# Editing a nanobody against TusC

The target is sulfurtransferase complex subunit TusC from an unclassified Gilvimarinus.

Target sequence: MSRILCVSRHAPYQTSHANDALDAVLAAGAFDQDIGLLLIDEGVWQLVTQQDAPYVGKKDLSKKLCALALYGIENIFVHEPSLQGRLLTRDSLCLDNVQLLTNKETRQLFDQYEQILSF

Starting nanobody (numbered sequentially, not by an antibody scheme): QVQLVESGGGLVQSGDSLRLSCTASGRTFNILMMGWYRQAPGKRRELVADILSAVIIFYADSVKGRFTISRDNTKDTVYLQMNSLKPEDTAVYYCNARSSTPNEDYWGKGTQVTVSS

Folding the sequences together gives this model.
Amino acid sequence: MSRILCVSRHAPYQTSHANDALDAVLAAGAFDQDIGLLLIDEGVWQLVTQQDAPYVGKKDLSKKLCALALYGIENIFVHEPSLQGRLLTRDSLCLDNVQLLTNKETRQLFDQYEQILSF
Amino acid sequence: QVQLVESGGGLVQSGDSLRLSCTASGRTFNILMMGWYRQAPGKRRELVADILSAVIIFYADSVKGRFTISRDNTKDTVYLQMNSLKPEDTAVYYCNARSSTPNEDYWGKGTQVTVSS
């Protein structure tokens, strides 16, 4: 059984990358695959509480993020320096079950998975 | 298939600086990270520094503050600026590239760095 890490690097609502990463993780969770989600760089904005979409009709990523918790997906990682560089903290995040990782811990994470998908 | 070519090694005195470079060629589109490892005689190969992006950079504790890694994606080239070199830094330095799918490492042939006291 391959362990898969999905790396999500893009801000919400500008492209489909953020939604594609979440859809992949939700699909893998539904098929009981060992999957993790790492939010880094601009991807950390996906977790910012009550972020308004700039245009009417765009889907709210927070509903998909809540679905991760409901399906018991526990391997949700956030690169802490990416938050700090954007003046964000754990209190800025709309999920409380995420693991904040240092640079060293993030590097170690890449060694724990057999496949890495970048979104 | 990725091929890595290192350059910049040599013999220097304690306190000196060196700059290593490594250029990737071949099927480079799938490269996720590039970095540097080193191996001293009788020791295991150890991570020195890795870089995925300007924000995602890792350094071994022994080189923090002295070494700086950077990457030029337009040339598929990674650099290691090594300042304040110590005799303990003496090793063969290997360029590494890690692909994303599958998660595999590619290695250069290595370049010798020798720091005399």

All structures and binding effects here are computed, not measured, and may be mistaken.

## R98F

The template, meaning the best design so far, is initially the starting nanobody. What does R98F in its CDR3 do?

Prediction: The edit is disfavored by the calculation. Binder R98 forms a salt bridge with target D111, despite lying near the positive target R107. Phenylalanine cannot make that bridge, which may be why the mutant has no reliable pose.

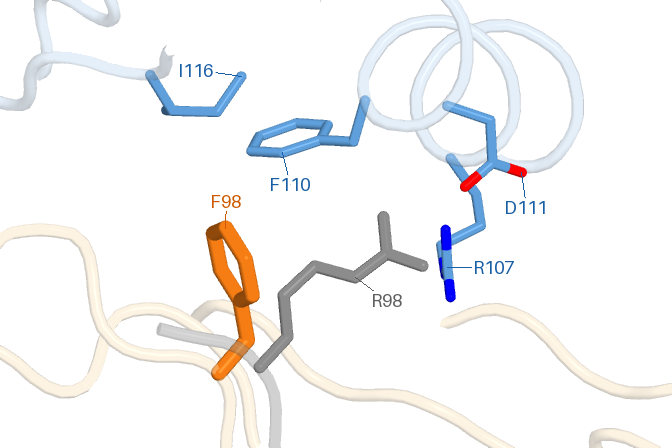
R98F near target R107, F110 and D111, with the old side chain gray, the new one orange and target residues blue. Each close-up shows one of several predicted models, with close polar atoms joined by dashes; the description keeps to bonds found in a majority of the models.

## T101F and N103M

How does the binder fare with T101F and N103M in CDR3?

Prediction: The mutant comes out behind. Binder T101 hydrogen-bonds to the backbone of target I116, and binder N103 to that of target F110 and Y113. The hydrophobic replacements cannot supply these side-chain bonds, and the binding mode becomes uncertain. Either edit could be responsible.

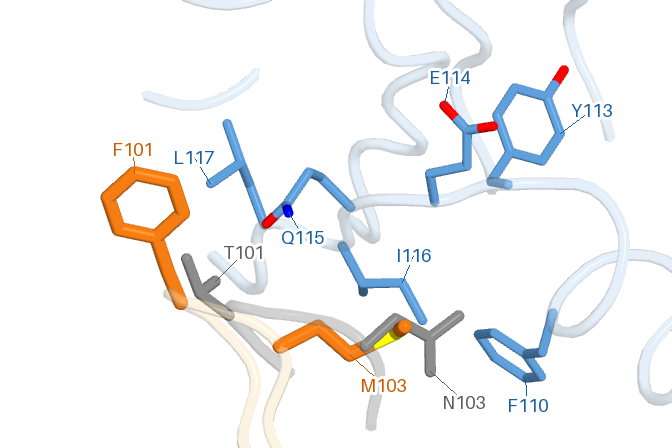
T101F and N103M beside target F110, Y113 and I116.

## F58L

What follows from F58L in CDR2?

Prediction: It is expected to be harmful. Binder F58 lies against N103, T106 and R107 on a target helix. Leucine offers less surface and no ring, perhaps too little in this template, and the model cannot place the mutant with confidence.

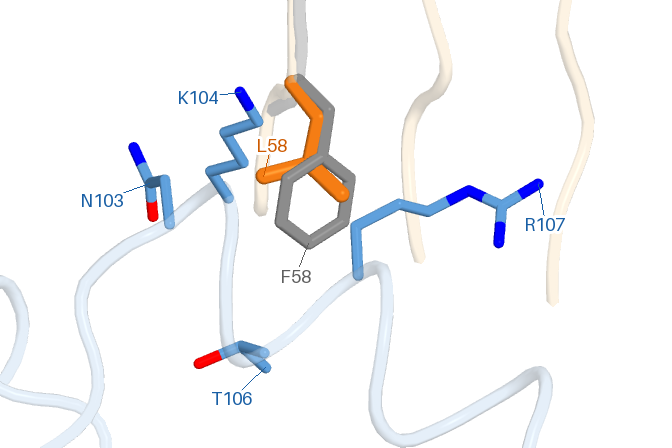
F58L, overlaid on the template's pose, near target N103, T106 and R107.

## I57N and R98N

What happens with I57N in CDR2 and R98N in CDR3?

Prediction: The pair is disfavored, and no dependable complex emerges. Binder I57 only grazes target N103, whereas binder R98 pairs with target D111. Losing that charge is the likelier cause, though the edits are not tested separately.

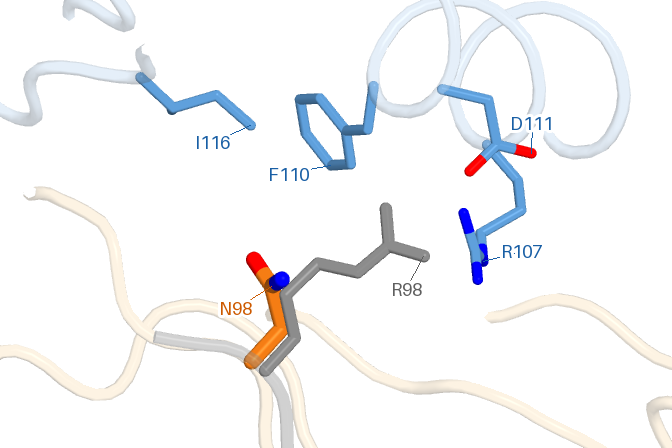
R98N near target R107, F110 and D111.

## F58D and N103E

What is the effect of two acidic residues, F58D in CDR2 and N103E in CDR3?

Prediction: Together they are computed to be deleterious, leaving the pose unresolved. Aspartate removes the ring resting on the target helix. Glutamate lacks the amide with which binder N103 can donate hydrogen bonds to the target backbone. Both changes could contribute.

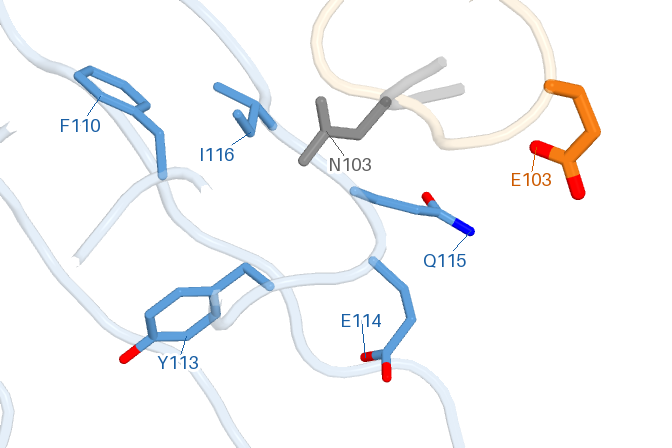
N103E, overlaid on the template's pose, near target F110, Y113 and E114.

## D50H

How does D50H in CDR2 compare with the template?

Prediction: It comes out behind. Binder D50 packs against target R107 and forms a salt bridge with it. Histidine is bulkier and has no negative charge, plausibly explaining why the docking becomes unreliable.

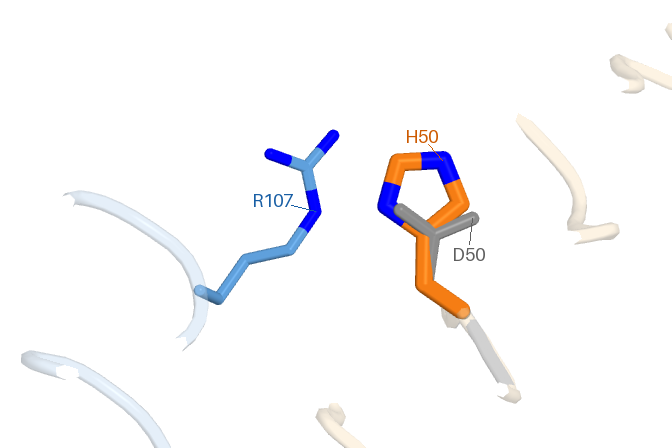
D50H, overlaid on the template's pose, beside target R107.

## D50S

What about a small polar residue, with D50S?

Prediction: The calculation disfavors it and finds no trustworthy pose. Serine is small and can hydrogen-bond, but cannot balance the charge of target R107. Bulk alone therefore seems an unlikely explanation for the histidine result.

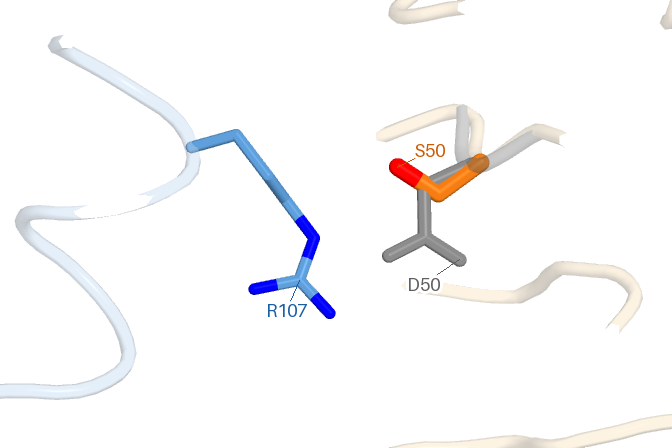
D50S, overlaid on the template's pose, beside target R107.

## R98I and S100R

What do R98I and S100R do together in CDR3?

Prediction: They are expected to be harmful. Isoleucine gives up the bridge to target D111. Binder S100 bonds backbone to backbone with target I116, an arrangement a long arginine might disturb. With the pose uncertain, their roles cannot be separated.

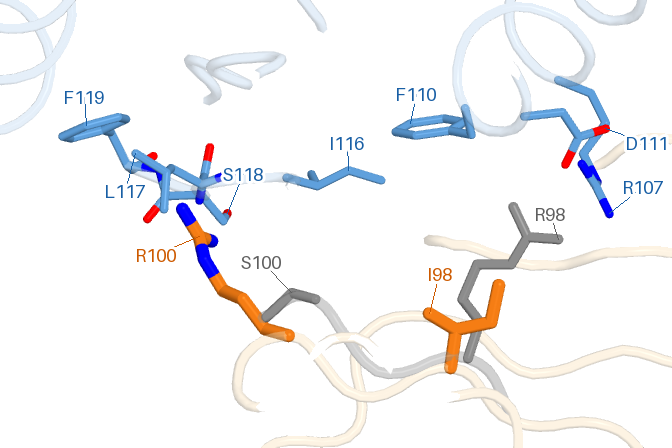
R98I and S100R, overlaid on the template's pose, near target D111 and I116.

## D50Q

How does an amide fare in CDR2, with D50Q?

Prediction: This mutant falls behind and has no well-defined binding mode. Glutamine could accept a hydrogen bond from target R107, but neutral polarity apparently does not replace aspartate's salt bridge.

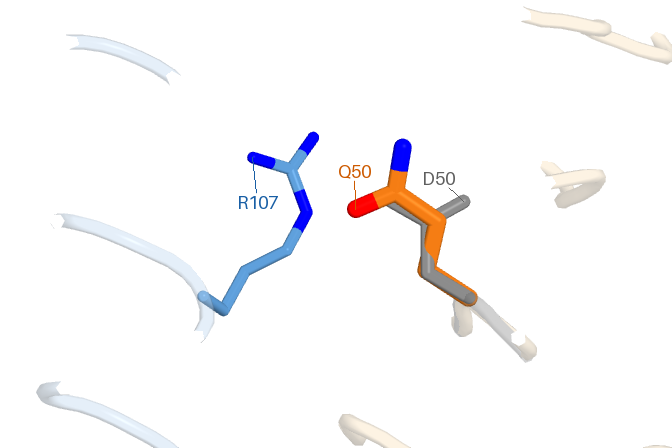
D50Q, overlaid on the template's pose, beside target R107.

## S53Y

What does S53Y do in CDR2?

Prediction: The edit is computed to be about neutral, and the template stays. Binder S53 only brushes target R9 and D41. Tyrosine reaches target V7, R9, I40 and F110 and hydrogen-bonds to S118. These contacts do not explain the lack of gain.

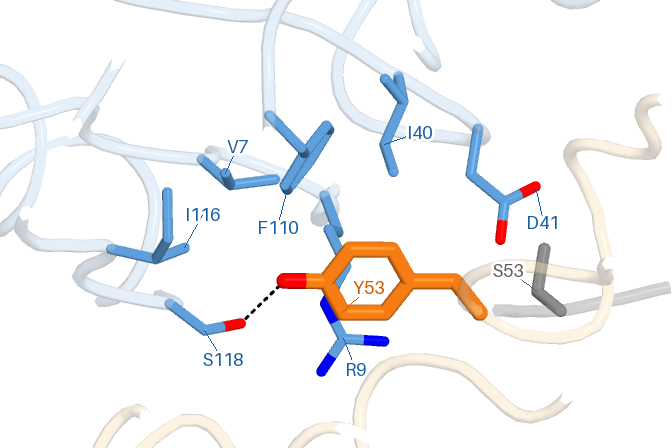
S53Y among target V7, R9, I40, F110 and S118.

## R98Q

What is the outcome of R98Q in CDR3?

Prediction: It is disfavored, with no convincing pose. Glutamine retains some of arginine's length and hydrogen bonding, but not its charge. That points to the salt bridge with target D111 as the useful feature.

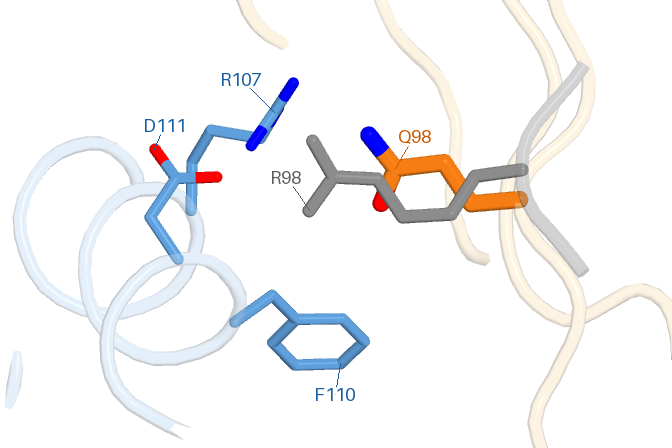
R98Q near target R107, F110 and D111.

## D50A

How does the binder respond to D50A?

Prediction: The edit is expected to be deleterious. Alanine leaves target R107 without its acidic partner, and the placement is doubtful. Histidine, serine, glutamine and alanine all lack the negative charge, suggesting that charge is what matters here.

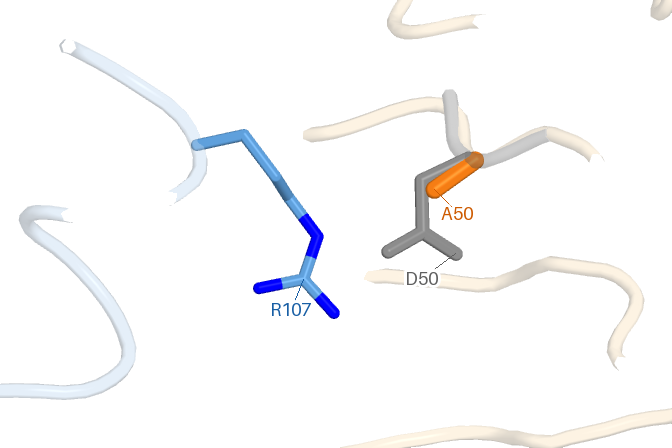
D50A, overlaid on the template's pose, beside target R107.

## L52F

What does L52F do in CDR2?

Prediction: The calculation favors it. Binder L52 makes only glancing contact with target R9, I40 and F110. Phenylalanine settles against target V7, R9 and S118, probably filling space that leucine leaves open. L52F enters the template.

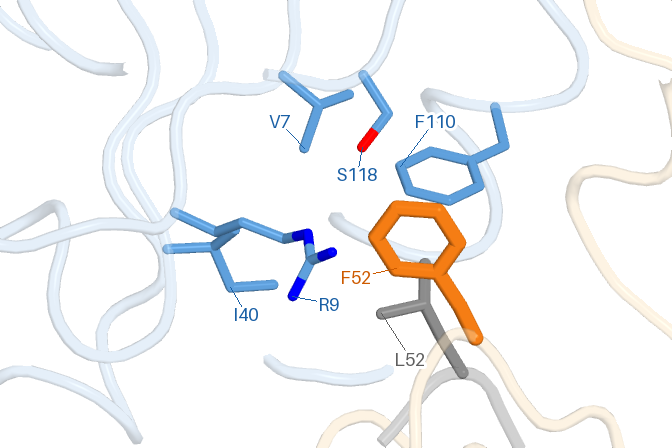
L52F among target V7, R9, I40, F110 and S118.

## I56L and F58L

How do I56L and F58L fare together in CDR2?

Prediction: The mutant comes out ahead, and both edits are carried forward. Binder I56 touches target I40, while L56 also reaches target N103, T106 and F110. Binder position 58 shifts from target N103, T106 and R107 to K104 and R107. Binder L32 and V55 gain packing against target F110 and I40, respectively, though binder Y37 loses its hydrogen bond to target R107.

F58L alone is disfavored in the starting design. L56 may cover the helix surface that the ring vacates, but F52 is also present now, so neither edit earns sole credit.

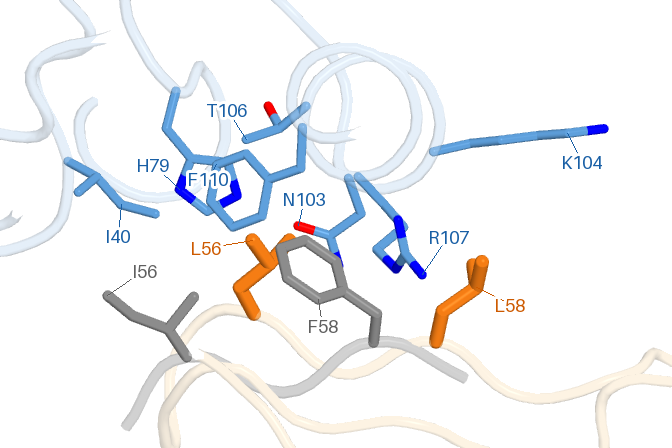
I56L and F58L near target I40, N103, K104, T106 and R107.

## V55D

What follows from V55D in CDR2?

Prediction: It is computed to be beneficial and joins the template. Binder V55 rests against target I40 and D41. Aspartate forms a salt bridge with target R86 and a hydrogen bond with S82, which apparently outweigh the nearby negative charge of target D41.

Elsewhere, binder S53 gains a hydrogen bond to target D41, and binder L58 and S100 gain packing. Binder N103 loses its contacts with target E114, and binder D50 keeps its salt bridge to target R107 with less packing.

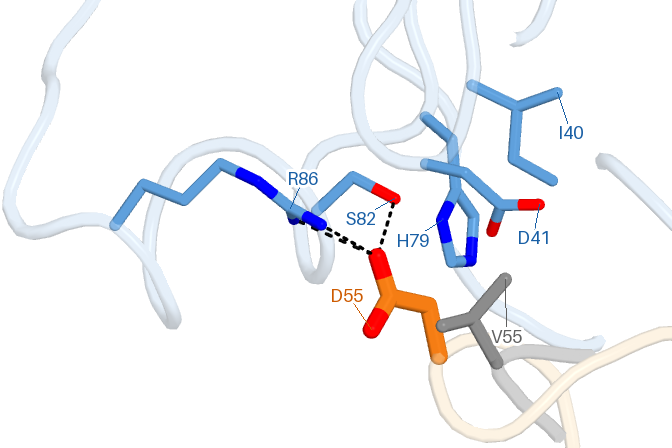
V55D near target D41, S82 and R86.

## L56T

What does L56T do in CDR2?

Prediction: The mutant comes out far behind. Binder L56 packs against target I40, N103 and T106. Threonine instead touches target H79 and hydrogen-bonds to D41, while binder D55 loses its packing on target S82. Even with the bond from binder Y37 to target R107 restored, polar contacts seem a poor trade for leucine's hydrophobic fit.

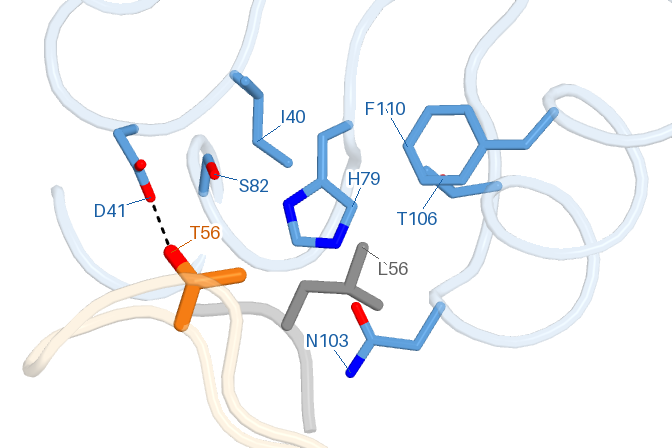
L56T near target I40, D41, H79, N103 and T106.

## R98Y and S100F

What is the effect of R98Y and S100F in CDR3?

Prediction: The pair is strongly disfavored. Binder Y98 loses the bridge to target D111 and merely skims target F110. Binder F100 packs against target I116 and S118, but the backbone bond to I116 disappears. Binder N103 trades its bond to the target F110 backbone for one to E114 and stops packing against I116. The lost polar contacts probably outweigh the new packing, though neither edit is isolated.

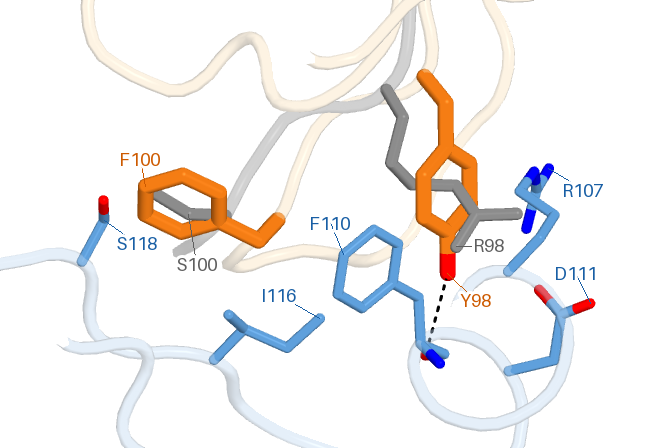
R98Y and S100F near target F110, D111, I116 and S118.

## D55N and L56T

How do D55N and L56T fare together in CDR2?

Prediction: They are expected to be very harmful, and no credible pose is found. Asparagine removes the charge that pairs with target R86, and threonine shortens the side chain lying against target I40. L56T alone is already strongly disfavored, so the share due to D55N is unknown.

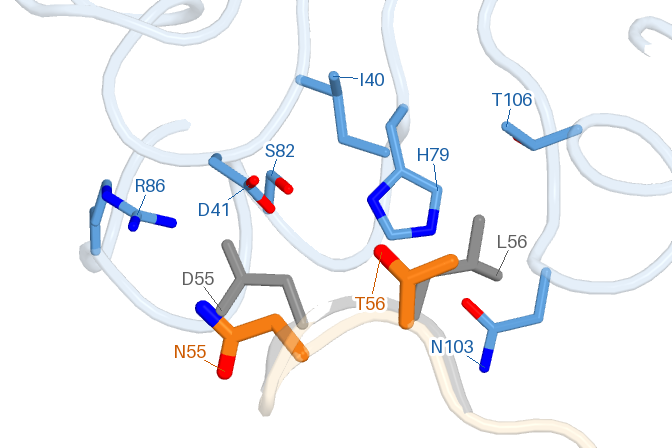
D55N and L56T, overlaid on the template's pose, near target I40, S82 and R86.

## What this target wants from a binder

The best design carries L52F, V55D, I56L and F58L, all in CDR2. It comes out far ahead of the start in the prediction, with a confidently modelled interface.

Final sequence: QVQLVESGGGLVQSGDSLRLSCTASGRTFNILMMGWYRQAPGKRRELVADIFSADLILYADSVKGRFTISRDNTKDTVYLQMNSLKPEDTAVYYCNARSSTPNEDYWGKGTQVTVSS

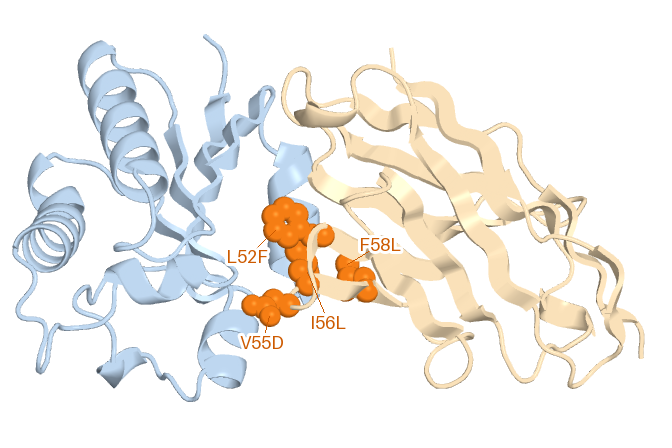
The final complex, with the target pale blue, the binder pale orange and the changed side chains as orange spheres.

The predictions favor complementary charges: binder D50 facing target R107, binder R98 facing target D111, and binder D55 reaching target R86. Every mutant that replaces D50 or R98 falls behind.

They also favor hydrophobic packing from CDR2. In the final model, binder F52 lies against target R9, I40 and F110, and binder L56 against target I40, N103 and T106. Leucine at binder position 58 is favored only alongside these two.

In CDR3, the predictions favor keeping the polar S100, T101 and N103, which hydrogen-bond to the target backbone at F110, Y113 and I116, although these positions are tested only in paired edits.

The calculations argue against neutralizing the salt bridges, placing threonine at binder position 56, or trading CDR3 hydrogen bonds for bulk. Added contact alone, as with S53Y, need not improve predicted binding.